Minibinder variants against magnesium-dependent phosphatase 1

The target was magnesium-dependent phosphatase 1 from Sarcoptiformes.

Target sequence: MNRLFCTVAKNVANNNSTSRITLPRLAIFDLDHTVWPFGIDGFQYTPPYFYHEGQLIDVHGKEIRHFPDFPRIFELLQEKGIQIAVASRTKYPTGAYRLIDLFDWHKYINYYHIYPGEKIKHFERINKESGIDFDRMIFFDDEQRNINDVSTLGVDAILVNNETGATEKIVRESLENFAIKRNSSSSS

Starting binder and first template: MSRRIRILKQILELTIEELKDNPGDKEMHKEVYKILKLLLDTDDDLVDEVKETLREAMEVAAQ

Predicted complex (target, then binder):
């Protein structure tokens, strides 16, 4: 009984792969103005960065914060079985890496693409490293040119407001829209 | 080799690859040096003598 039921359940799950296809397999985030409210290549903060009395600060005591829905957004994606990548064009990858390390975000991020260059190169390398097709990717970025460029690959690219960054609400809505877009394409 | 070492090595390799396309970018040269320094400071398995020799070589190269 239980072995036969488990075999039937596995076959039904495989035949219901549409629900797995309707979610992205990979979510990609820009860093500056998407996960934190600043540009790491600006002059807002002076390294080294360190914790003092529970606050992450720079050498001048200026507090460094990410947007408030992180890391909850990363936790949400992991709960849904969606892998996570970061894609940043910054000329200061050490700063970006140090913040990710200090925020303790290594446990969430599967792929790291933090270096200068056009964002399309980042995505081609993410595709090669992950083996995940572009039409199974969703991307969040505050810069319209990056949205335009990355969309040409077939990635579902979502523009976020640079004042709020990515929010749990936007991410949830974007996952729902990802599924709707695929269902509408199939019915047409 | 720790996960942090693998991440830093990937960032280093890809930053160097982009620097080859933009060889006059002095800020990227400085950044490569900083990534190397981070890698040395993160790698707990290196013998201290080797670390010091590498740091000295990198300081000379960064002039």
């Amino acid at each position: 009984m239980n072995r036969l039921f488990c075999t039937v359940a596995k076959n039904v799950a495989n035949n219901n792969s549409t629900s797995r296809i309707t979610l992205p397999r990979l979510a990609i985030f820009d860093l500056d103005h998407t996960v934190w409210p600043f540009g790491i290549d600006g002059f807002q903060y002076t390294p080294p960065y360190f914790y003092h009395e529970g606050q992450l600060i720079d050498v001048h005591g200026k507090e460094i914060r990410h947007f408030p829905d992180f890391p909850r957004i990363f936790e949400l994606l992991q709960e849904k079985g969606i892998q996570i990548a970061v894609a940043s064009r910054t000329k200061y990858p050490t700063g970006a890496y140090r913040l990710i390390d200090l925020f303790d975000w290594h446990k969430y991020i599967n792929y790291y693409h933090i270096y200068p260059g056009e964002k399309i190169k980042h995505f081609e390398r993410i595709n090669k490293e992950s083996g995940i097709d572009f039409d199974r990717m969703i991307f969040f970025d505050d810069e319209q040119r990056n949205i335009n460029d990355v969309s040409t690959l077939g990635v579902d690219a979502i523009l976020v407001n640079n004042e709020t960054g990515a929010t749990e609400k936007i991410v949830r809505e974007s996952l729902e829209n990802f599924a709707i877009k695929r269902n509408s394409s199939s019915s047409s | 080799m720790s996960r942090r070492i693998r991440i830093l090595k990937q960032i280093l390799e890809l930053t160097i690859e982009e620097l080859k396309d933009n060889p006059g970018d002095k800020e990227m040269h400085k950044e490569v040096y900083k990534i190397l320094k981070l890698l040395l400071d993160t790698d707990d398995d290196l013998v201290d003598e080797v670390k010091e020799t590498l740091r000295e070589a990198m300081e000379v190269a960064a002039q």

All structures were modeled, and every effect on binding was predicted rather than measured.

The first variant changed binder Arg3 to Leu, Glu27 to Lys and Lys34 to Met. Arg3 had hydrogen-bonded to the backbone of target His106 and Ile109, Glu27 had grazed target Tyr92, and Lys34 had rested on target Thr94. Placed in the template, the mutations shifted predicted binding unfavorably and were dropped. No reliable pose emerged. Leucine cannot make arginine's side-chain hydrogen bonds, but its share of the loss was not isolated.

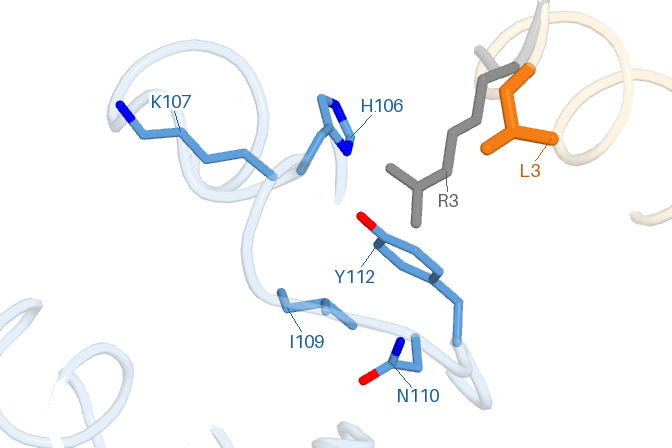
Arg3 to Leu overlaid on the template pose, with the old side chain gray, the new one orange and target residues, including His106 and Ile109, blue. Here and below, any dashes link polar atoms that lie close in one sampled model; the text follows the consensus of the predictions, so the two can differ.

Glu18 to Ala removed a first-helix side chain that touched target Pro116 and formed salt bridges with target Lys121 and Arg125. Predicted affinity was maintained, and the template stayed. Ala18 still touched Pro116, while binder Asp21 also lost its bridge to Lys121. These bridges apparently contributed little net binding.

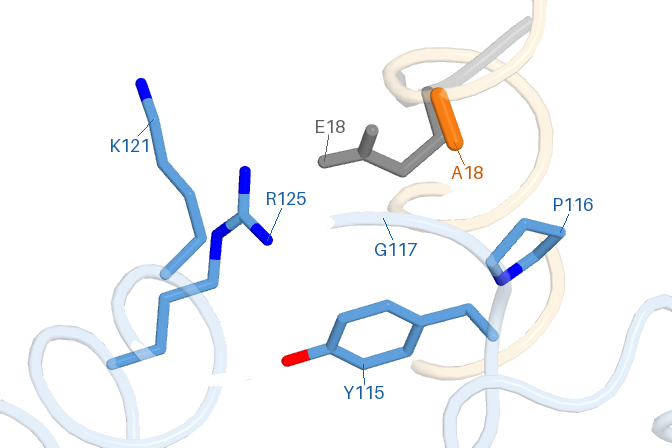
Glu18 to Ala beside target Pro116, Lys121 and Arg125.

Arg3 to Leu was next combined with Glu27 to Ala and Glu31 to Tyr. Arg3 and Glu27 had the contacts described above, while Glu31, in the second helix, lay against target Tyr92, Pro93 and Thr94, hydrogen-bonding to the threonine's side chain and backbone. Introducing the set sharply lowered predicted affinity, and it was discarded. The binder could not be placed with confidence, though lost hydrogen bonds on both helices were a plausible cause.

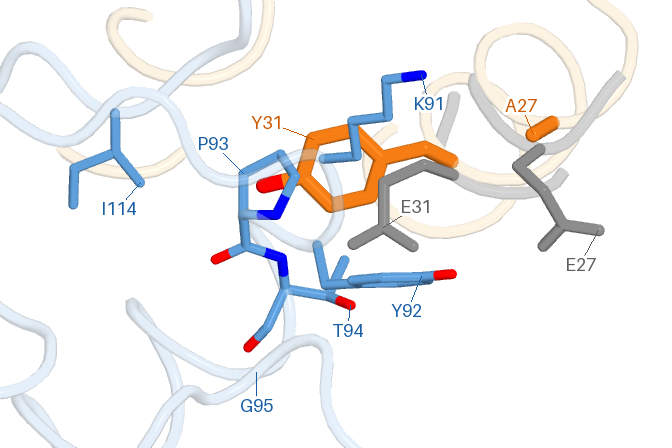
Glu31 to Tyr and Glu27 to Ala overlaid on the template pose near target Tyr92, Pro93 and Thr94.

Arg3 to Trp, Leu8 to Met and Glu18 to Val altered the first helix where it met, respectively, the target backbone at His106 and Ile109, the ring of Tyr97, and the patch of Pro116, Lys121 and Arg125. The computed verdict was impaired binding, so the template stood. The pose was uncertain, and no single mutation could be blamed.

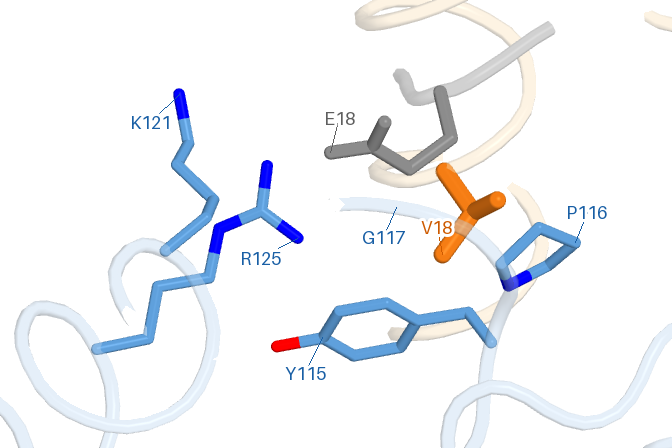
Glu18 to Val near target Pro116, Lys121 and Arg125.

Glu31 to Val, made alone, replaced the carboxylate that hydrogen-bonded to target Thr94. Carrying it, the binder was predicted to be far weaker than the template, which was retained. No dependable pose was found. Valine's side chain cannot accept hydrogen bonds, suggesting that the starting arrangement relied on this polar anchor.

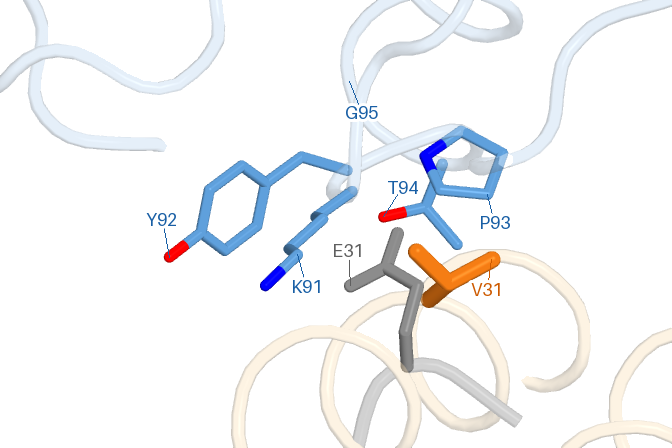
Glu31 to Val overlaid on the template pose near target Tyr92, Pro93 and Thr94.

Glu18 to Arg reversed the charge that had paired with target Lys121 and Arg125. The result was modeled as a much looser binder and was set aside. Its placement was unresolved. Since alanine had been tolerated, the likely problem was a long cationic side chain facing two others, more than the missing bridges.

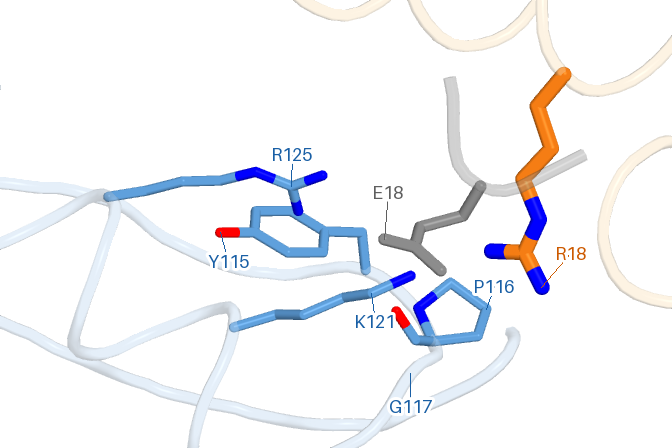
Glu18 to Arg overlaid on the template pose near target Lys121 and Arg125.

Gln10 to Val replaced a first-helix amide that hydrogen-bonded to the backbone of target Tyr112, in a strand. In the template, it moved predicted binding in an unfavorable direction and was not kept. The model gave no trustworthy pose. The lost hydrogen bond or valine's poorer fit to a helix may have been responsible.

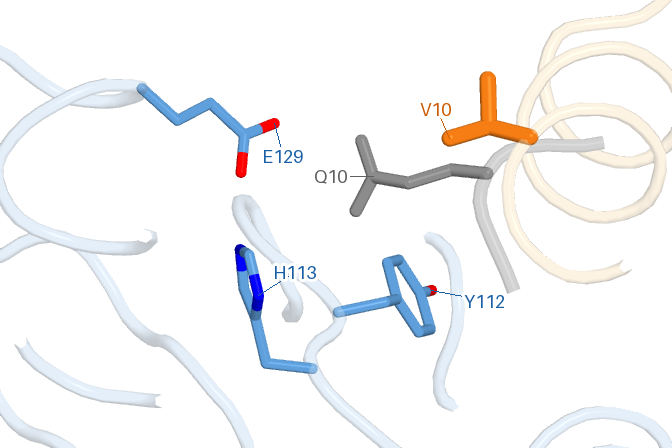
Gln10 to Val overlaid on the template pose near target Tyr112 and His113.

Lys34 to Arg kept the charge of a second-helix residue resting on target Thr94. Computed affinity held about level, and the template was unchanged. Arg34 only brushed the threonine, so that contact was probably minor.

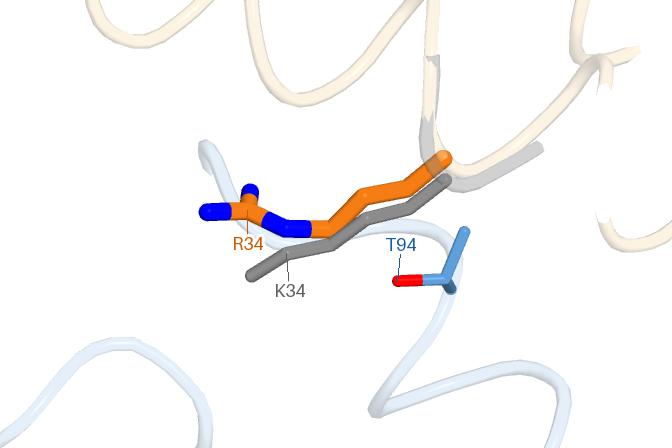
Lys34 to Arg beside target Thr94.

Glu18 to Ala, again removing the bridges to target Lys121 and Arg125, was paired with Leu39 to Phe, at a second-helix position with no steady target contact. Introducing both greatly raised predicted affinity, and this variant became the template. Phe39 settled against target Thr94, Ala18 met target Tyr115, and the pose shifted. Binder Arg4 gained a backbone hydrogen bond with target Tyr97 and binder Ile7 reached target His106, while binder Gln10 and Asp21 lost their polar contacts. Because Ala18 alone had been neutral, the larger hydrophobic side chain at 39 probably drove the gain, perhaps helped by the alanine.

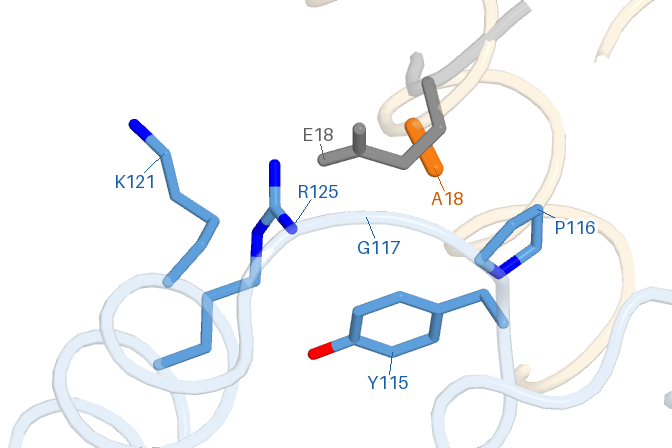
Glu18 to Ala near target Tyr115, Pro116, Lys121 and Arg125.

Glu31 to Asp and Leu36 to Lys followed. In the shifted pose, Glu31 lay against target Lys91 and Leu36 skimmed target Thr94. The predicted verdict was severe impairment, and neither was kept. Without a credible pose, contacts could not explain the loss. The shorter acid or a charge replacing a hydrophobic residue could each have contributed.

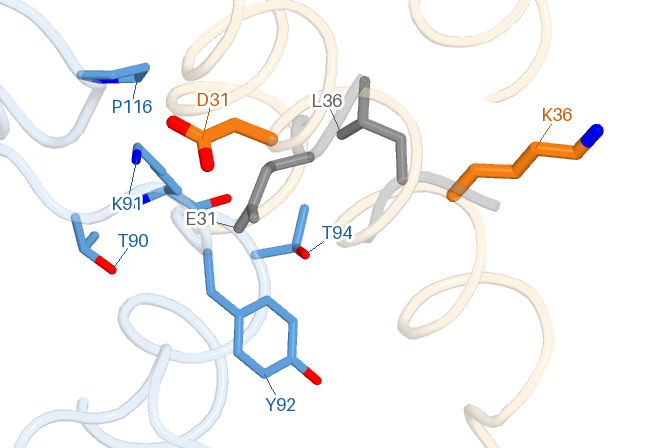
Glu31 to Asp and Leu36 to Lys overlaid on the template pose near target Lys91 and Thr94.

Arg4 to Leu came with Leu46 to Gln. Besides contacting target Tyr97 and His106, Arg4 had formed a salt bridge with target Asp101 close to the like-charged Arg98, which binder loop residue Leu46 grazed. With this pair, the binder was expected to be weaker than the template and was dropped. Leu4 kept the Tyr97 and His106 contacts, Gln46 hydrogen-bonded to Tyr97 and Arg98, and binder Asp44 replaced Asp43 in bridging to Arg98. Losing the Asp101 bridge may have outweighed the additions.

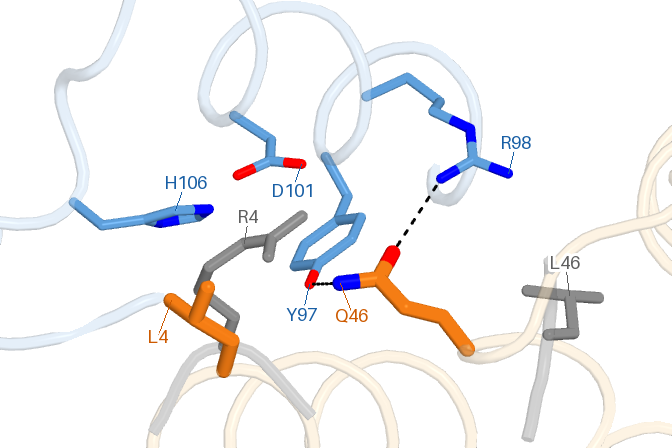
Arg4 to Leu and Leu46 to Gln near target Tyr97, Arg98, Asp101 and His106.

Ile35 to Gly removed a second-helix side chain lying against target Phe43 and Tyr92. The resulting binder was predicted to be tighter and became the template. Gly35 made only faint contact, but binder Leu14, Ala18 and Val32 gained contacts with target Arg125, Pro116 and Lys91, respectively. Binder Ile11 lost target Ile114, and the Asp43 bridge disappeared. Glycine usually costs helix stability, but here removing bulk probably let the helices seat better.

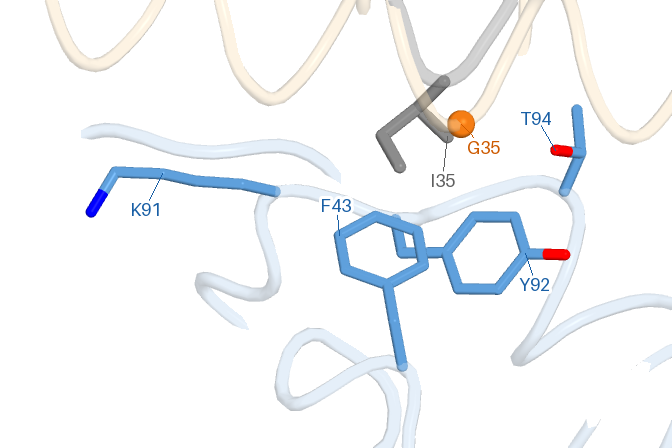
Ile35 to Gly near target Phe43, Tyr92 and Thr94.

Ile5 to Met, Phe39 to Met and Asp43 to Ser were made together. Ile5 had no lasting target contact, Phe39 leaned on target Thr94 and Arg98, and loop residue Asp43 scarcely reached that arginine. The set shifted predicted binding favorably and was carried forward as the template. Met5 grazed target Tyr97, Met39 kept both contacts, and Ser43 hydrogen-bonded to Arg98. Binder Asp45 also bridged to Arg98, while binder Thr42 gained target Pro48 and Ile11 regained target Ile114. Better pairing around Arg98 may have helped, although no mutation was isolated.

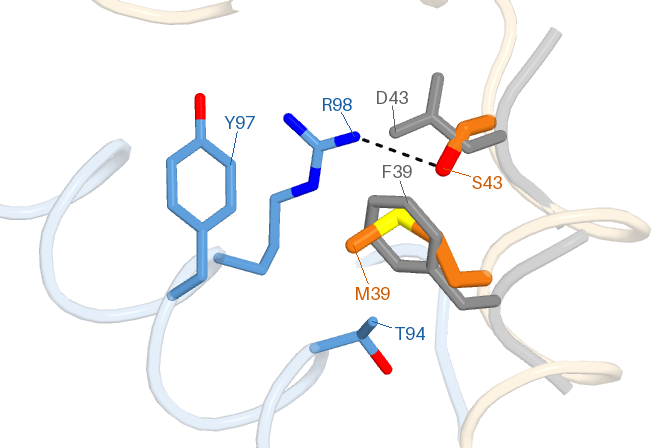
Phe39 to Met and Asp43 to Ser near target Thr94, Tyr97 and Arg98.

Leu38 to Ile changed a residue nestled against target Phe43 and Pro47, and Glu52 to Ala changed a third-helix residue without steady target contact. Predicted affinity was maintained, and neither was adopted. Ile38 kept both partners and Ala52 gained none. Binder Glu31 gained a bridge to target Lys91, while binder Thr42 lost Pro47. The patch seemed to accept either aliphatic shape.

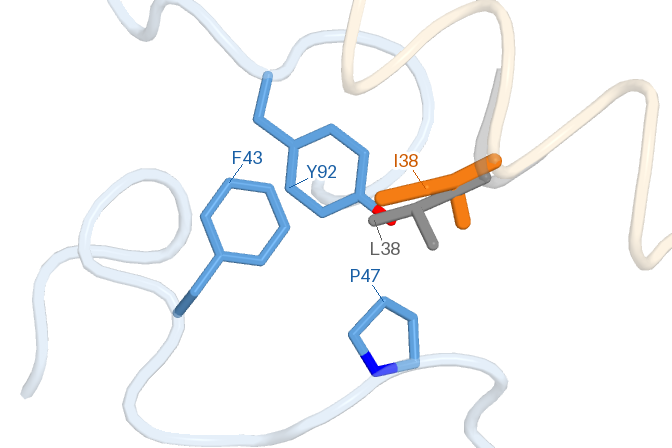
Leu38 to Ile beside target Phe43 and Pro47.

Leu14 to Phe enlarged a first-helix residue touching target Tyr115 and Arg125. Introducing it kept computed affinity about the same, so the template remained. The ring added target His113, but binder Ala18 lost Tyr115, possibly an even trade.

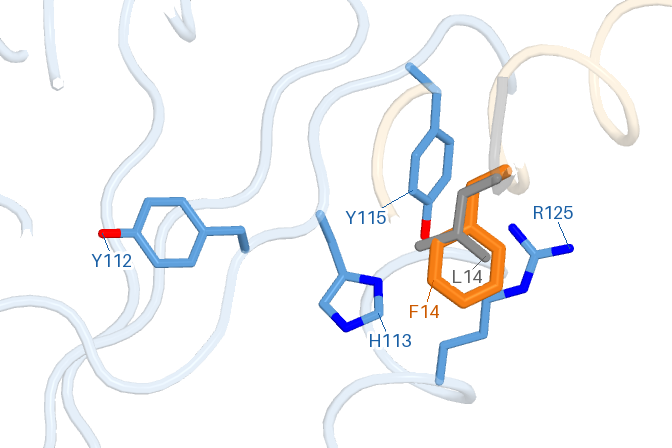
Leu14 to Phe near target His113, Tyr115 and Arg125.

Ile11 to Val and Thr15 to Trp altered the middle of the first helix. Ile11 had sat against target Tyr97, Tyr112 and Ile114, and Thr15 had lightly touched target Pro93, Ile114 and Tyr115. The modeled verdict was a large impairment, and both were discarded. Val11 lost Ile114, while Trp15 contacted target Pro93, Thr94, Tyr97 and Tyr115 and hydrogen-bonded to the Ile114 backbone. Binder Ala18 and Glu31 lost their contacts with target Pro116 and Lys91. Tryptophan may have wedged the surfaces apart, though the smaller valine could also have mattered.

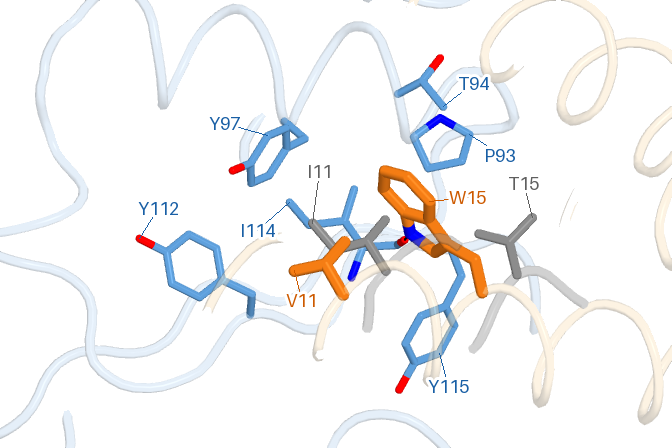
Thr15 to Trp and Ile11 to Val near target Pro93, Tyr97, Ile114 and Tyr115.

Leu14 to Pro was combined with Val32 to Ile. Leu14 had touched target Tyr115 and Arg125, and Val32 had touched target Lys91 and Pro116. Carrying both, the binder was predicted to be much weaker than the template and was not kept. Ile32 retained its partners, but Pro14 held only Tyr115. Binder Arg3 left the target backbone for Asp101, near Arg98, and binder Arg4 lost its hydrogen bond with target Tyr97. Proline probably distorted the first helix, although it was not tested alone.

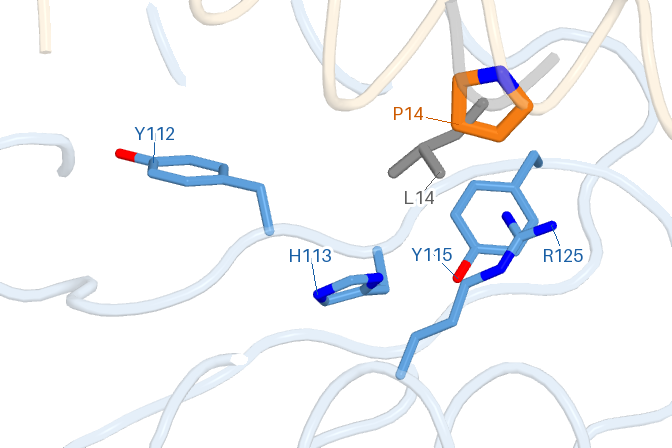
Leu14 to Pro near target Tyr115 and Arg125.

The best design overall carried Ile5 to Met, Glu18 to Ala, Ile35 to Gly, Leu39 to Met and Asp43 to Ser. It was predicted to bind far better than the start, with a confidently modeled interface that included a backbone hydrogen bond between binder Gly35 and target Thr94.

Final sequence: MSRRMRILKQILELTIEALKDNPGDKEMHKEVYKGLKLMLDTSDDLVDEVKETLREAMEVAAQ

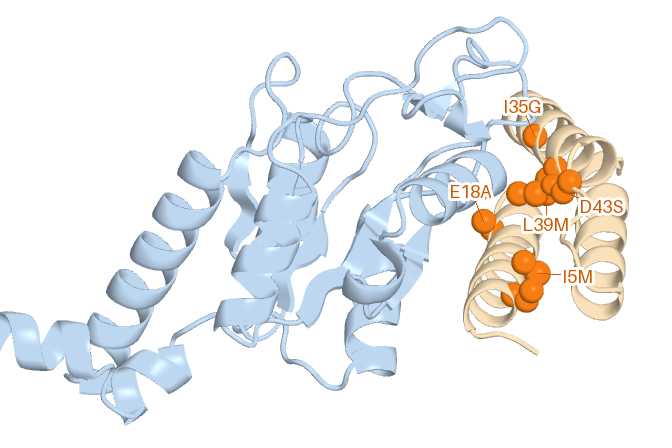
The final complex, with the target pale blue, the binder pale orange and side chains differing from the start as orange spheres.

On the binder's first helix, the predictions favored arginines at 3 and 4, facing the target backbone at His106 and Ile109 and the charge of Asp101. Aliphatic residues at 7, 8 and 11 covered the patch around target Tyr97, Tyr112 and Ile114. Leucine or phenylalanine suited position 14, binder Glu17 paired with target Arg125, and alanine sufficed at 18.

On the second helix and following loop, they favored glutamate at 31, glycine at 35, an aliphatic residue at 38 against target Phe43 and Pro47, and methionine or phenylalanine at 39 against target Thr94, with polar partners for target Arg98 at 43 and 45. They disfavored arginine at 18 and valine at 10 in the starting pose, and every variant that replaced binder Arg3, Arg4 or Glu31. Combinations containing proline at 14, tryptophan at 15 or lysine at 36 also fared much worse in the models.